Reading a nanobody interface on a DUF2551 domain-containing protein

The target is a DUF2551 domain-containing protein from Archaea.

Target sequence, numbered from its first residue: MEPLRLRIKRRLEVYLELDIDGIRKFVINILLELKKVTVDMLYREINKKFKVSYSAVASTLGYIHSKLGILHAFKESYKTPTVYSLKEEYVDLIKSALVNKKPISIS

Starting nanobody, numbered the same way and serving as the first reference: QVQLQESGGGLVQPGGSLRLSCAASGTIDDDSALGWYRQAPGKERELVASILGLDNTDYAESVEGRFTISRDNVKNTLYLQMNSLKPEDTAMYYCRDYYRESWGQGTQVTVSS

Folding the sequences together gives this model.
Amino acid sequence: MEPLRLRIKRRLEVYLELDIDGIRKFVINILLELKKVTVDMLYREINKKFKVSYSAVASTLGYIHSKLGILHAFKESYKTPTVYSLKEEYVDLIKSALVNKKPISIS
Amino acid sequence: QVQLQESGGGLVQPGGSLRLSCAASGTIDDDSALGWYRQAPGKERELVASILGLDNTDYAESVEGRFTISRDNVKNTLYLQMNSLKPEDTAMYYCRDYYRESWGQGTQVTVSS
Repeated sequence: MEPLRLRIKRRLEVYLELDIDGIRKFVINILLELKKVTVDMLYREINKKFKVSYSAVASTLGYIHSKLGILHAFKESYKTPTVYSLKEEYVDLIKSALVNKKPISIS
Repeated sequence: QVQLQESGGGLVQPGGSLRLSCAASGTIDDDSALGWYRQAPGKERELVASILGLDNTDYAESVEGRFTISRDNVKNTLYLQMNSLKPEDTAMYYCRDYYRESWGQGTQVTVSS
């Protein structure tokens, strides 16, 4: 497995392992279901089930893009919102990570 | 390898407060993945709070609104501010650095009824 793919796999696993309230798992499922999302779209979807601020949603999407590295980001012009989509090469890795169990202590 | 050292535990009355610290021997920053776990006698260790990136925090329902996780990147220290403590918060508390796969030795918190 390529070093970058191993790093992404590990970071994705930790991201989901640390998901206590289920919002991160919910977000990743939205990204798998929708071809393209903006912060506004994700905010609306998340708030159907959870009470989160717009800034928290933007921070979450930014982390998934910049630290996990699993999103393409496209901006048609500086006046339009950034459009995010999952990188196709990691979809299998993402689906595999979603079947993991809830975080439990390691001892 | 990063070594972690917890401190700040002790005996406190219900409704009291404690601030736990976890000092790291290496760098911790917004690229780290950090958490606090606790383990009560006879129970499994459970994740109570985590922090990822700049401000991506998450809390167990049982502590939400009462506990606050934070970090100081200058001091390489992770904190857990625990307010409105209850007897059921009695446990050994551990910090963890997920990417370095490190645990601290733990610090005891006892909330007497």

The structures and binding outcomes here are all computed, estimated from predicted interfaces, and none has been measured.

Round 1 tries Y99L. Y99 sits in CDR3, one of the nanobody's three binding loops, where it packs against the target's R11 and V14 and hydrogen-bonds to the target's Y63. Can leucine, greasy but not aromatic, do the same job?

Prediction: Y99L is expected to be a far weaker binder, and the reference stays as it was. The model no longer settles on a reliable placement for the nanobody, so there are no new contacts to read. A likely reason is that leucine has neither the aromatic ring nor the hydroxyl of tyrosine.

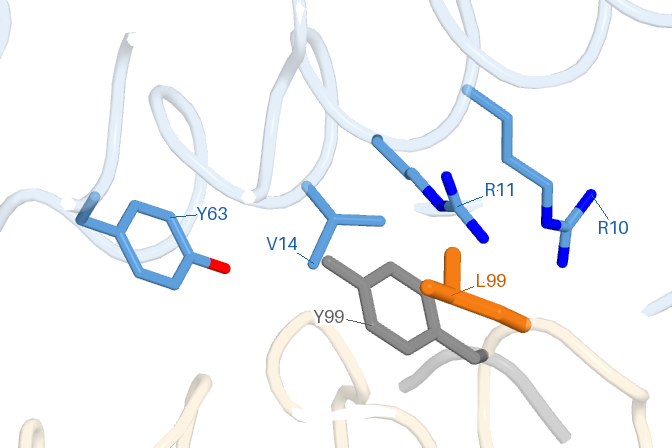
Close-up of Y99L with the old side chain in gray, the new one in orange and the target's R10, R11, V14 and Y63 in blue. Dashes in these pictures mark polar contacts in a single prediction; the text follows the consensus of the predictions, so the two can differ.

Round 2 returns to the same tyrosine with Y99D. The contacts at stake are again R11, V14 and Y63 on the target. Might an acid beside the positively charged R11 make up for the lost ring?

Prediction: the substitution is predicted to weaken binding greatly, and the reference is unchanged. Once more the model gives no trustworthy pose. Aspartate is small and charged, so it probably cannot replace the ring's packing against a greasy residue such as V14.

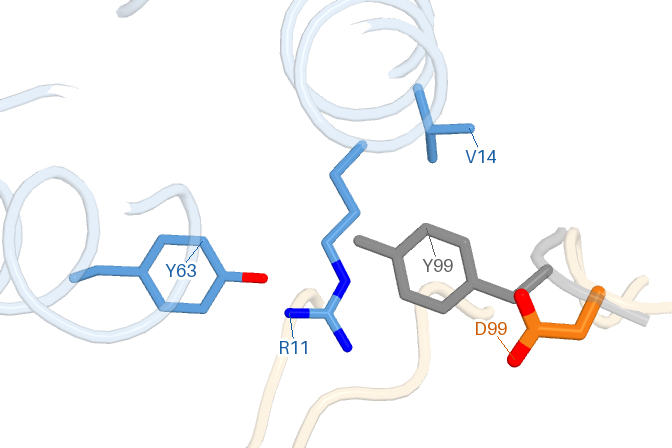
Close-up of Y99D with the target's R11, V14 and Y63.

Round 3 moves along CDR3 to E101Q. E101 forms a salt bridge with the target's R10. Glutamine has nearly the same size and shape but no charge. Is shape enough?

Prediction: the modelled interaction gets weaker, and E101 stays in the reference. Q101 makes only marginal contact with R10. Two hydrogen bonds elsewhere also disappear, from N56 to the target's S59 and from Y99 to its Y63. The loss of charge attraction to R10 is the likeliest cause.

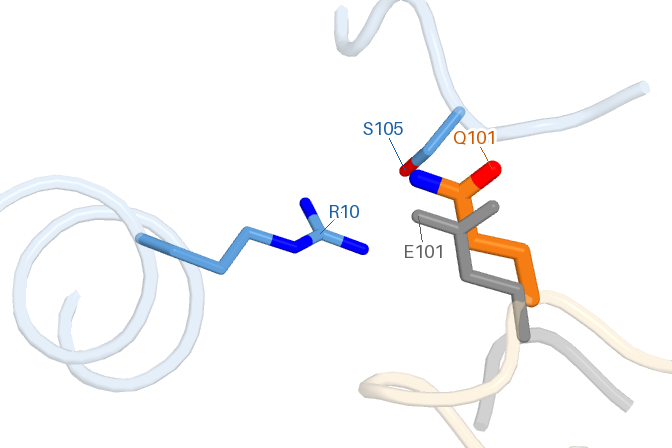
Close-up of E101Q with the target's R10 and S105.

Round 4 turns to CDR2 with D58S. D58 hydrogen-bonds to the backbone of the target's I20 and D21 and packs on I20, but its negative charge lies close to two target acids, D19 and D21. What happens when a small, neutral hydroxyl takes its place?

Prediction: D58S is expected to be a far stronger binder, and it is carried forward into the reference. S58 keeps the backbone hydrogen bonds and the packing on I20, and adds a hydrogen bond to D21. N56 gains a hydrogen bond from its backbone to R24, while Y99 loses its bond to Y63. Relief from the repulsion between like charges probably explains much of the gain.

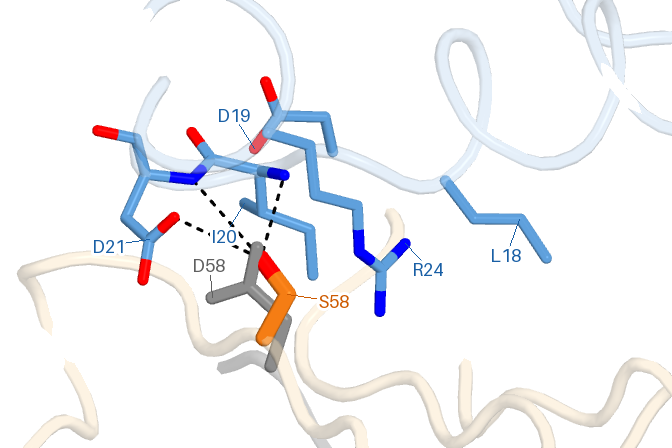
Close-up of D58S with the target's L18, D19, I20, D21 and R24.

Round 5 tests N56Q, also in CDR2. In the reference, N56 hydrogen-bonds through its own backbone to the target's R24, and through its side chain to S59, T60 and the backbone of T60. It also packs on Y63. Glutamine has the same amide on a longer arm. Does the extra reach matter?

Prediction: the substitution is predicted to strengthen binding, so Q56 enters the reference. Q56 keeps the bond to R24, a hydrogen bond to T60 and the packing on Y63, but the bond to S59 is gone, as is a salt bridge between D31 and the target's R11. The listed contacts do not explain the improvement.

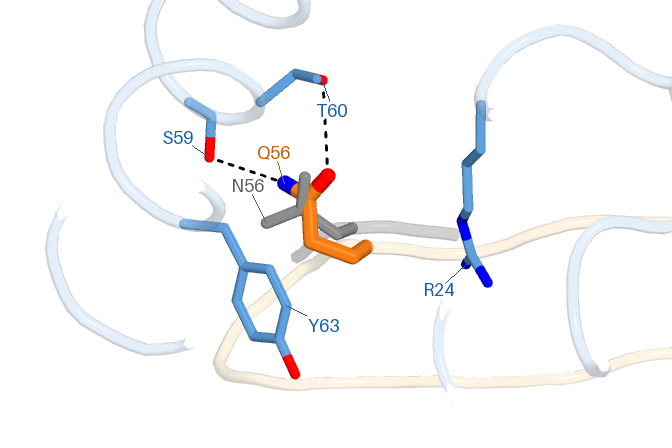
Close-up of N56Q with the target's R24, S59, T60 and Y63.

Round 6 brings A33I, in CDR1. A33 is small and only grazes the target's V14 and L18. Both are greasy, so would a larger greasy side chain fill the space between the partners?

Prediction: A33I is expected to be a much weaker binder, and A33 is kept. The model finds no dependable pose for the variant. Isoleucine is probably too bulky for a place where alanine already sits close to the target.

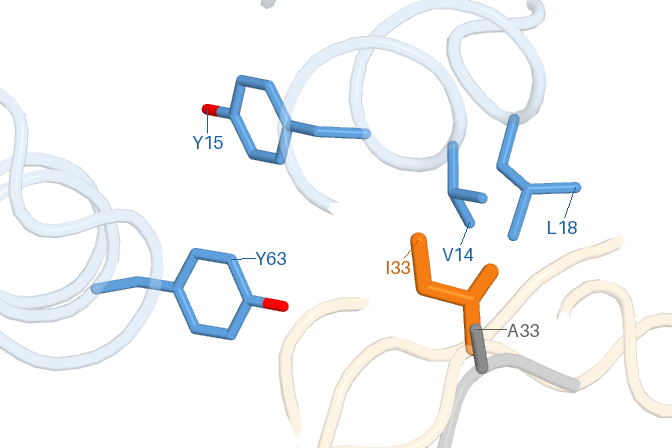
Close-up of A33I, with the variant laid onto the earlier design's pose, and the target's V14, Y15, L18 and Y63.

Round 7 asks the same of a more flexible side chain, A33M. The starting point is the same slight contact with V14 and L18. Can methionine bend its way in?

Prediction: the modelled interaction gets far weaker, and the reference holds. M33 does pack on the target's R11 and V14, but Y99 loses its own packing on those same two residues. D31 also trades its salt bridge with K67 for one with R11. The larger side chain seems to take over ground that the tyrosine had used.

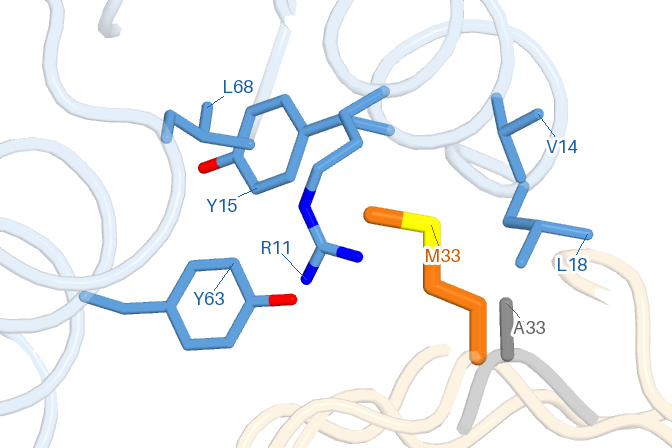
Close-up of A33M with the target's R11, V14, Y15, L18, Y63 and L68.

Round 8 is S58P. S58 hydrogen-bonds to D21 and to the backbone of I20 and D21, and packs on I20. Proline is also compact and uncharged. Will it serve as well?

Prediction: the substitution is predicted to weaken binding severely, and S58 remains. P58 still packs on I20 but makes none of the hydrogen bonds, and Q56 loses both its bond to T60 and its packing on Y63. Proline has no hydroxyl, which probably accounts for part of the damage.

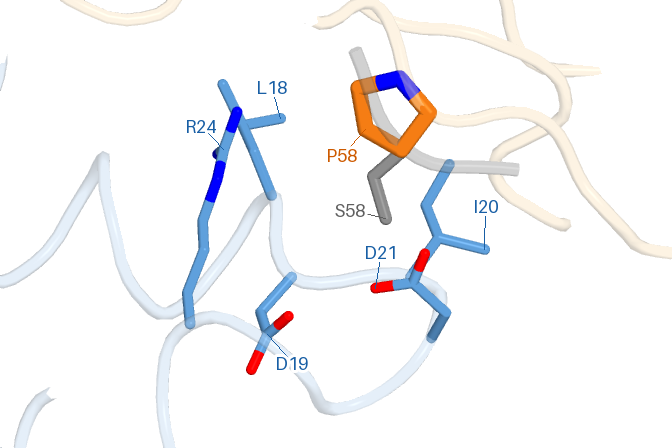
Close-up of S58P with the target's L18, D19, I20, D21 and R24.

Round 9 revisits CDR3 with E101Y. E101 holds its salt bridge with the target's R10. Tyrosine gives up the charge but offers a ring and a hydroxyl. Is that a fair exchange?

Prediction: binding is expected to be about the same, so E101 stays in the reference. Y101 hydrogen-bonds to R10 and packs on R10 and I104 of the target. These contacts plausibly make up for the lost salt bridge, as the neutral glutamine of round 3 did not.

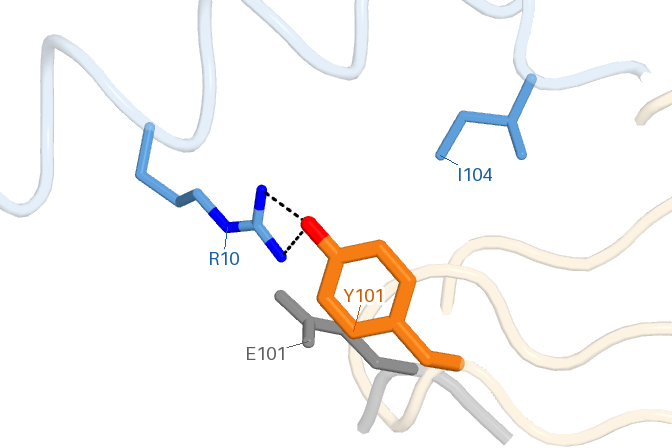
Close-up of E101Y with the target's R10 and I104.

Round 10 tries Y98R. Y98, in CDR3, hydrogen-bonds through its backbone to the target's R10 and packs on V14 and L18. Arginine would bring a positive charge to a neighborhood holding both the basic R10 and the acidic E17. Which neighbor counts for more?

Prediction: Y98R is expected to be a stronger binder, and it joins the reference. R98 forms a salt bridge with E17, packs on V14 and E17, and keeps the backbone bond to R10, though it gives up L18 and sits near R10's like charge. D31 shifts its salt bridge from K67 to R11. The attraction to E17 likely outweighs the repulsion from R10.

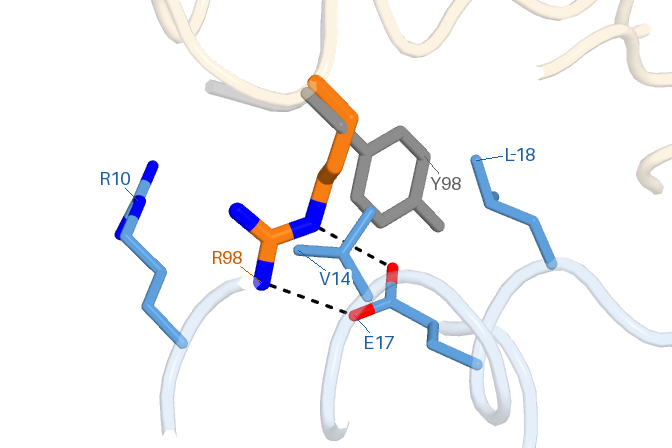
Close-up of Y98R with the target's R10, V14, E17 and L18.

Round 11 is Y59W, in CDR2. Y59 lies at the margin, with only faint contact to the target's I20 and D21. Does a larger aromatic ring gain a better hold?

Prediction: the modelled interaction is essentially unchanged, and Y59 is retained. W59 touches I20 and D21 just as lightly, which fits the small effect.

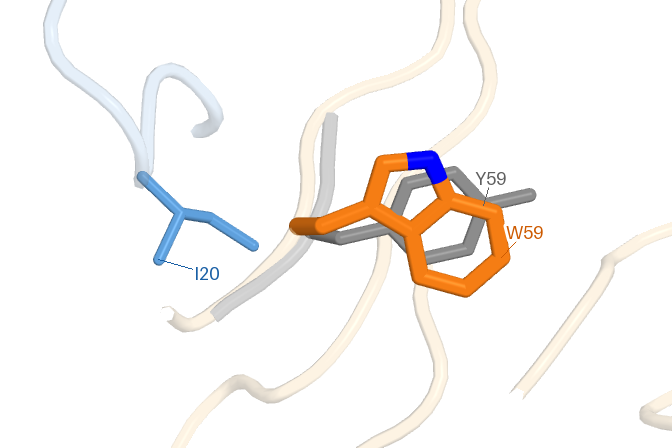
Close-up of Y59W with the target's I20.

Round 12 comes back to CDR3 with Y99A. In the present reference, Y99 hydrogen-bonds through its backbone to the target's R10 and packs on R11 and V14. How much is lost if nearly the whole side chain goes?

Prediction: the substitution is predicted to weaken binding, and Y99 stays. A99 has no steady contact with the target, and the salt bridge between the nanobody's R96 and the target's E17 is lost, although Q56 gains a hydrogen bond to S59. Alanine is probably too small to replace the tyrosine's packing.

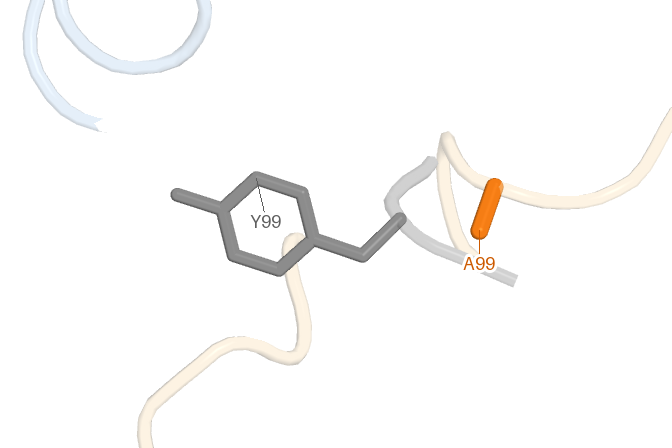
Close-up of Y99A, with the old binder laid onto the new pose and no target residue close enough to be drawn.

Round 13 tests D30Q in CDR1. D30 forms a salt bridge with the target's K67. Does the interface depend on that charge?

Prediction: D30Q is expected to bind about equally well, and D30 is kept. Q30 scarcely reaches K67, but the neighboring D31 picks up a salt bridge with it. That second acid may be what cushions the loss.

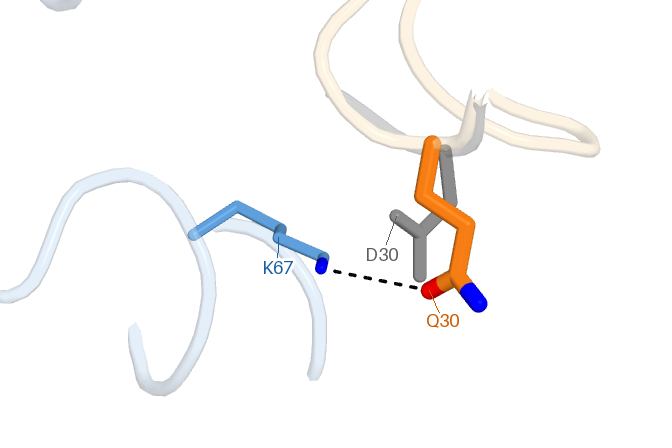
Close-up of D30Q with the target's K67.

Round 14 is L52Y, in CDR2. L52 packs on the target's Y15, L18 and Y63. With two tyrosines nearby, would a third aromatic ring settle in among them?

Prediction: L52Y is expected to be a far weaker binder, and L52 remains. Y52 packs on Y15 and K67 but no longer on L18 or Y63. New hydrogen bonds appear, from L54's backbone to Y63 and from Q56 to Y15, while Q56's bond to T60 and R96's salt bridge with E17 vanish. Tyrosine is probably too large and too polar for this greasy spot.

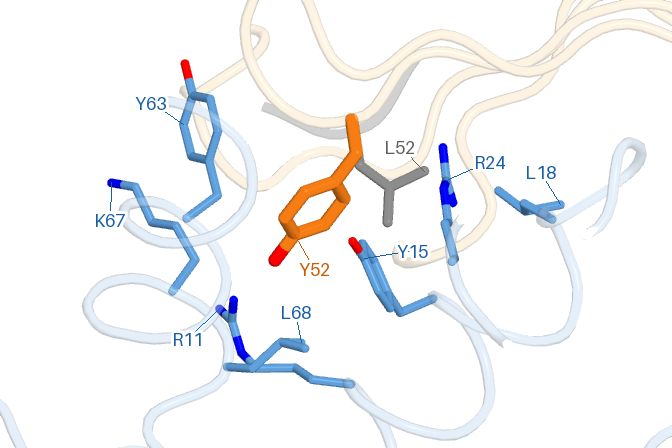
Close-up of L52Y with the target's R11, Y15, L18, R24, Y63, K67 and L68.

Round 15 puts S58M at a familiar position. S58 bonds to D21 and to the backbone of I20 and D21, and packs on I20. Could a long, greasy side chain profit more from I20?

Prediction: the substitution is predicted to weaken binding, and the reference keeps S58. M58 packs on D19, I20 and R24, and W103 gains packing on I106, but the serine's hydrogen bonds are gone. S50 and L52 also lose their contacts with L18. Methionine cannot replace the hydroxyl's bonds, which likely matters here.

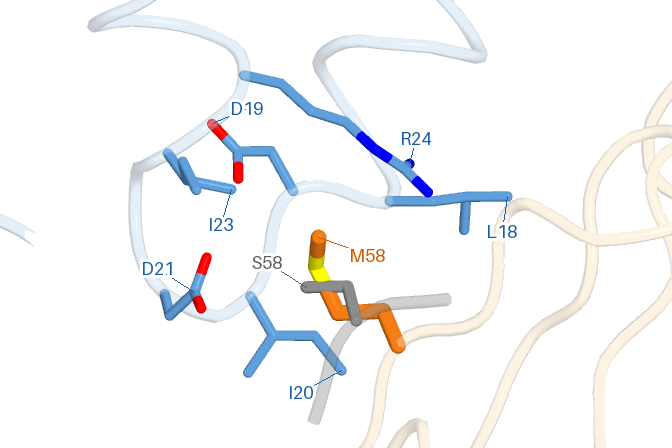
Close-up of S58M with the target's L18, D19, I20, D21, I23 and R24.

Round 16 tries G53R, in CDR2. G53 has no side chain and barely meets the target's Y63. Would a long, charged arm add useful contact?

Prediction: the modelled interaction gets much weaker, and G53 stays. R53 does pack on Y63, but L52 loses its packing on L18, and the salt bridge to K67 passes from D30 to D31. The bulk of arginine probably disturbs its neighbors more than its new contact helps.

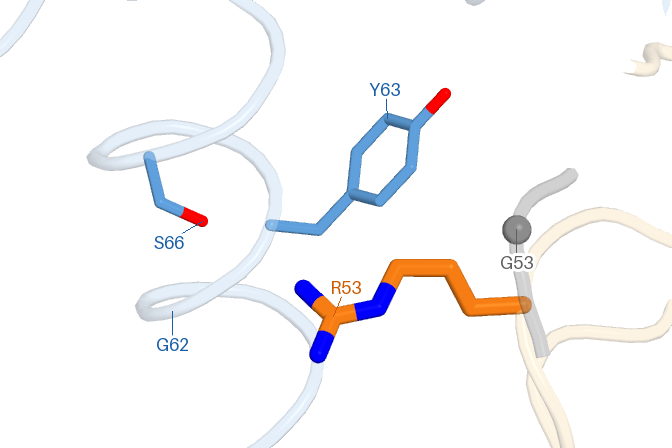
Close-up of G53R with the target's G62, Y63 and S66.

Round 17 is T57R, again in CDR2. T57 has only a glancing contact with the target's R24. Does arginine change anything here?

Prediction: binding is expected to stay about the same, and T57 is kept. R57 touches R24 no more firmly than threonine did, in keeping with the flat result.

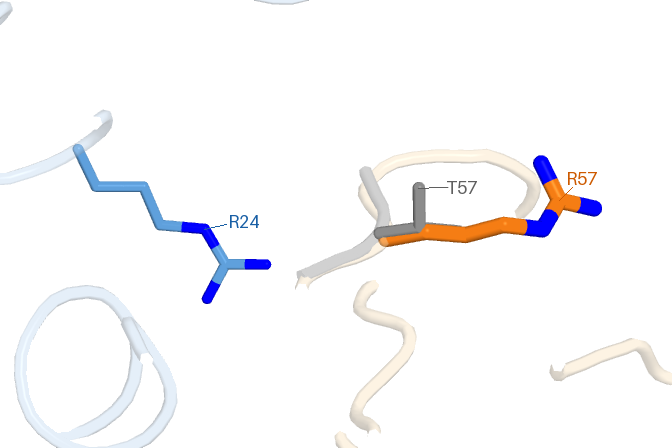
Close-up of T57R with the target's R24.

The overall best is therefore the reference that emerged from round 10, carrying D58S, N56Q and Y98R. It is predicted to bind far more strongly than the starting nanobody.

Best design: QVQLQESGGGLVQPGGSLRLSCAASGTIDDDSALGWYRQAPGKERELVASILGLDQTSYAESVEGRFTISRDNVKNTLYLQMNSLKPEDTAMYYCRDRYRESWGQGTQVTVSS

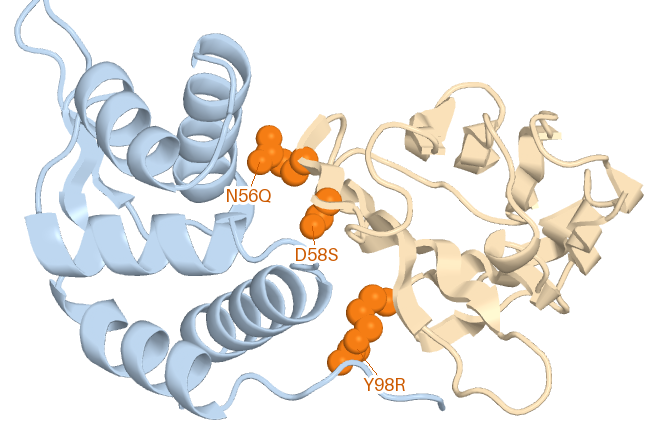
The whole final complex, with the target in pale blue, the binder in pale orange and the side chains that differ from the start as orange spheres.

What does this target want from a binder? The predictions favor a large aromatic side chain at position 99, against R11 and V14, since leucine, aspartate and alanine all fare worse there. They favor leucine at 52, packed among Y15, L18 and Y63. Position 58 calls for a small side chain with a hydroxyl: aspartate brings a clashing charge near D19 and D21, while proline and methionine lose the hydrogen bonds. Charges should be matched to their partners, with arginine at 98 facing E17 and glutamate at 101 facing R10, though tyrosine at 101 does about as well. Acids at 30 and 31 can pair with K67 and R11, and the one at 30 seems replaceable. Glutamine is preferred to asparagine at 56, for reasons the contacts leave open. Bulk is best avoided at 33 and 53, where larger side chains gain contacts at best while their neighbors lose them. Positions 57 and 59, at the edge, appear to matter little in the single change tried at each.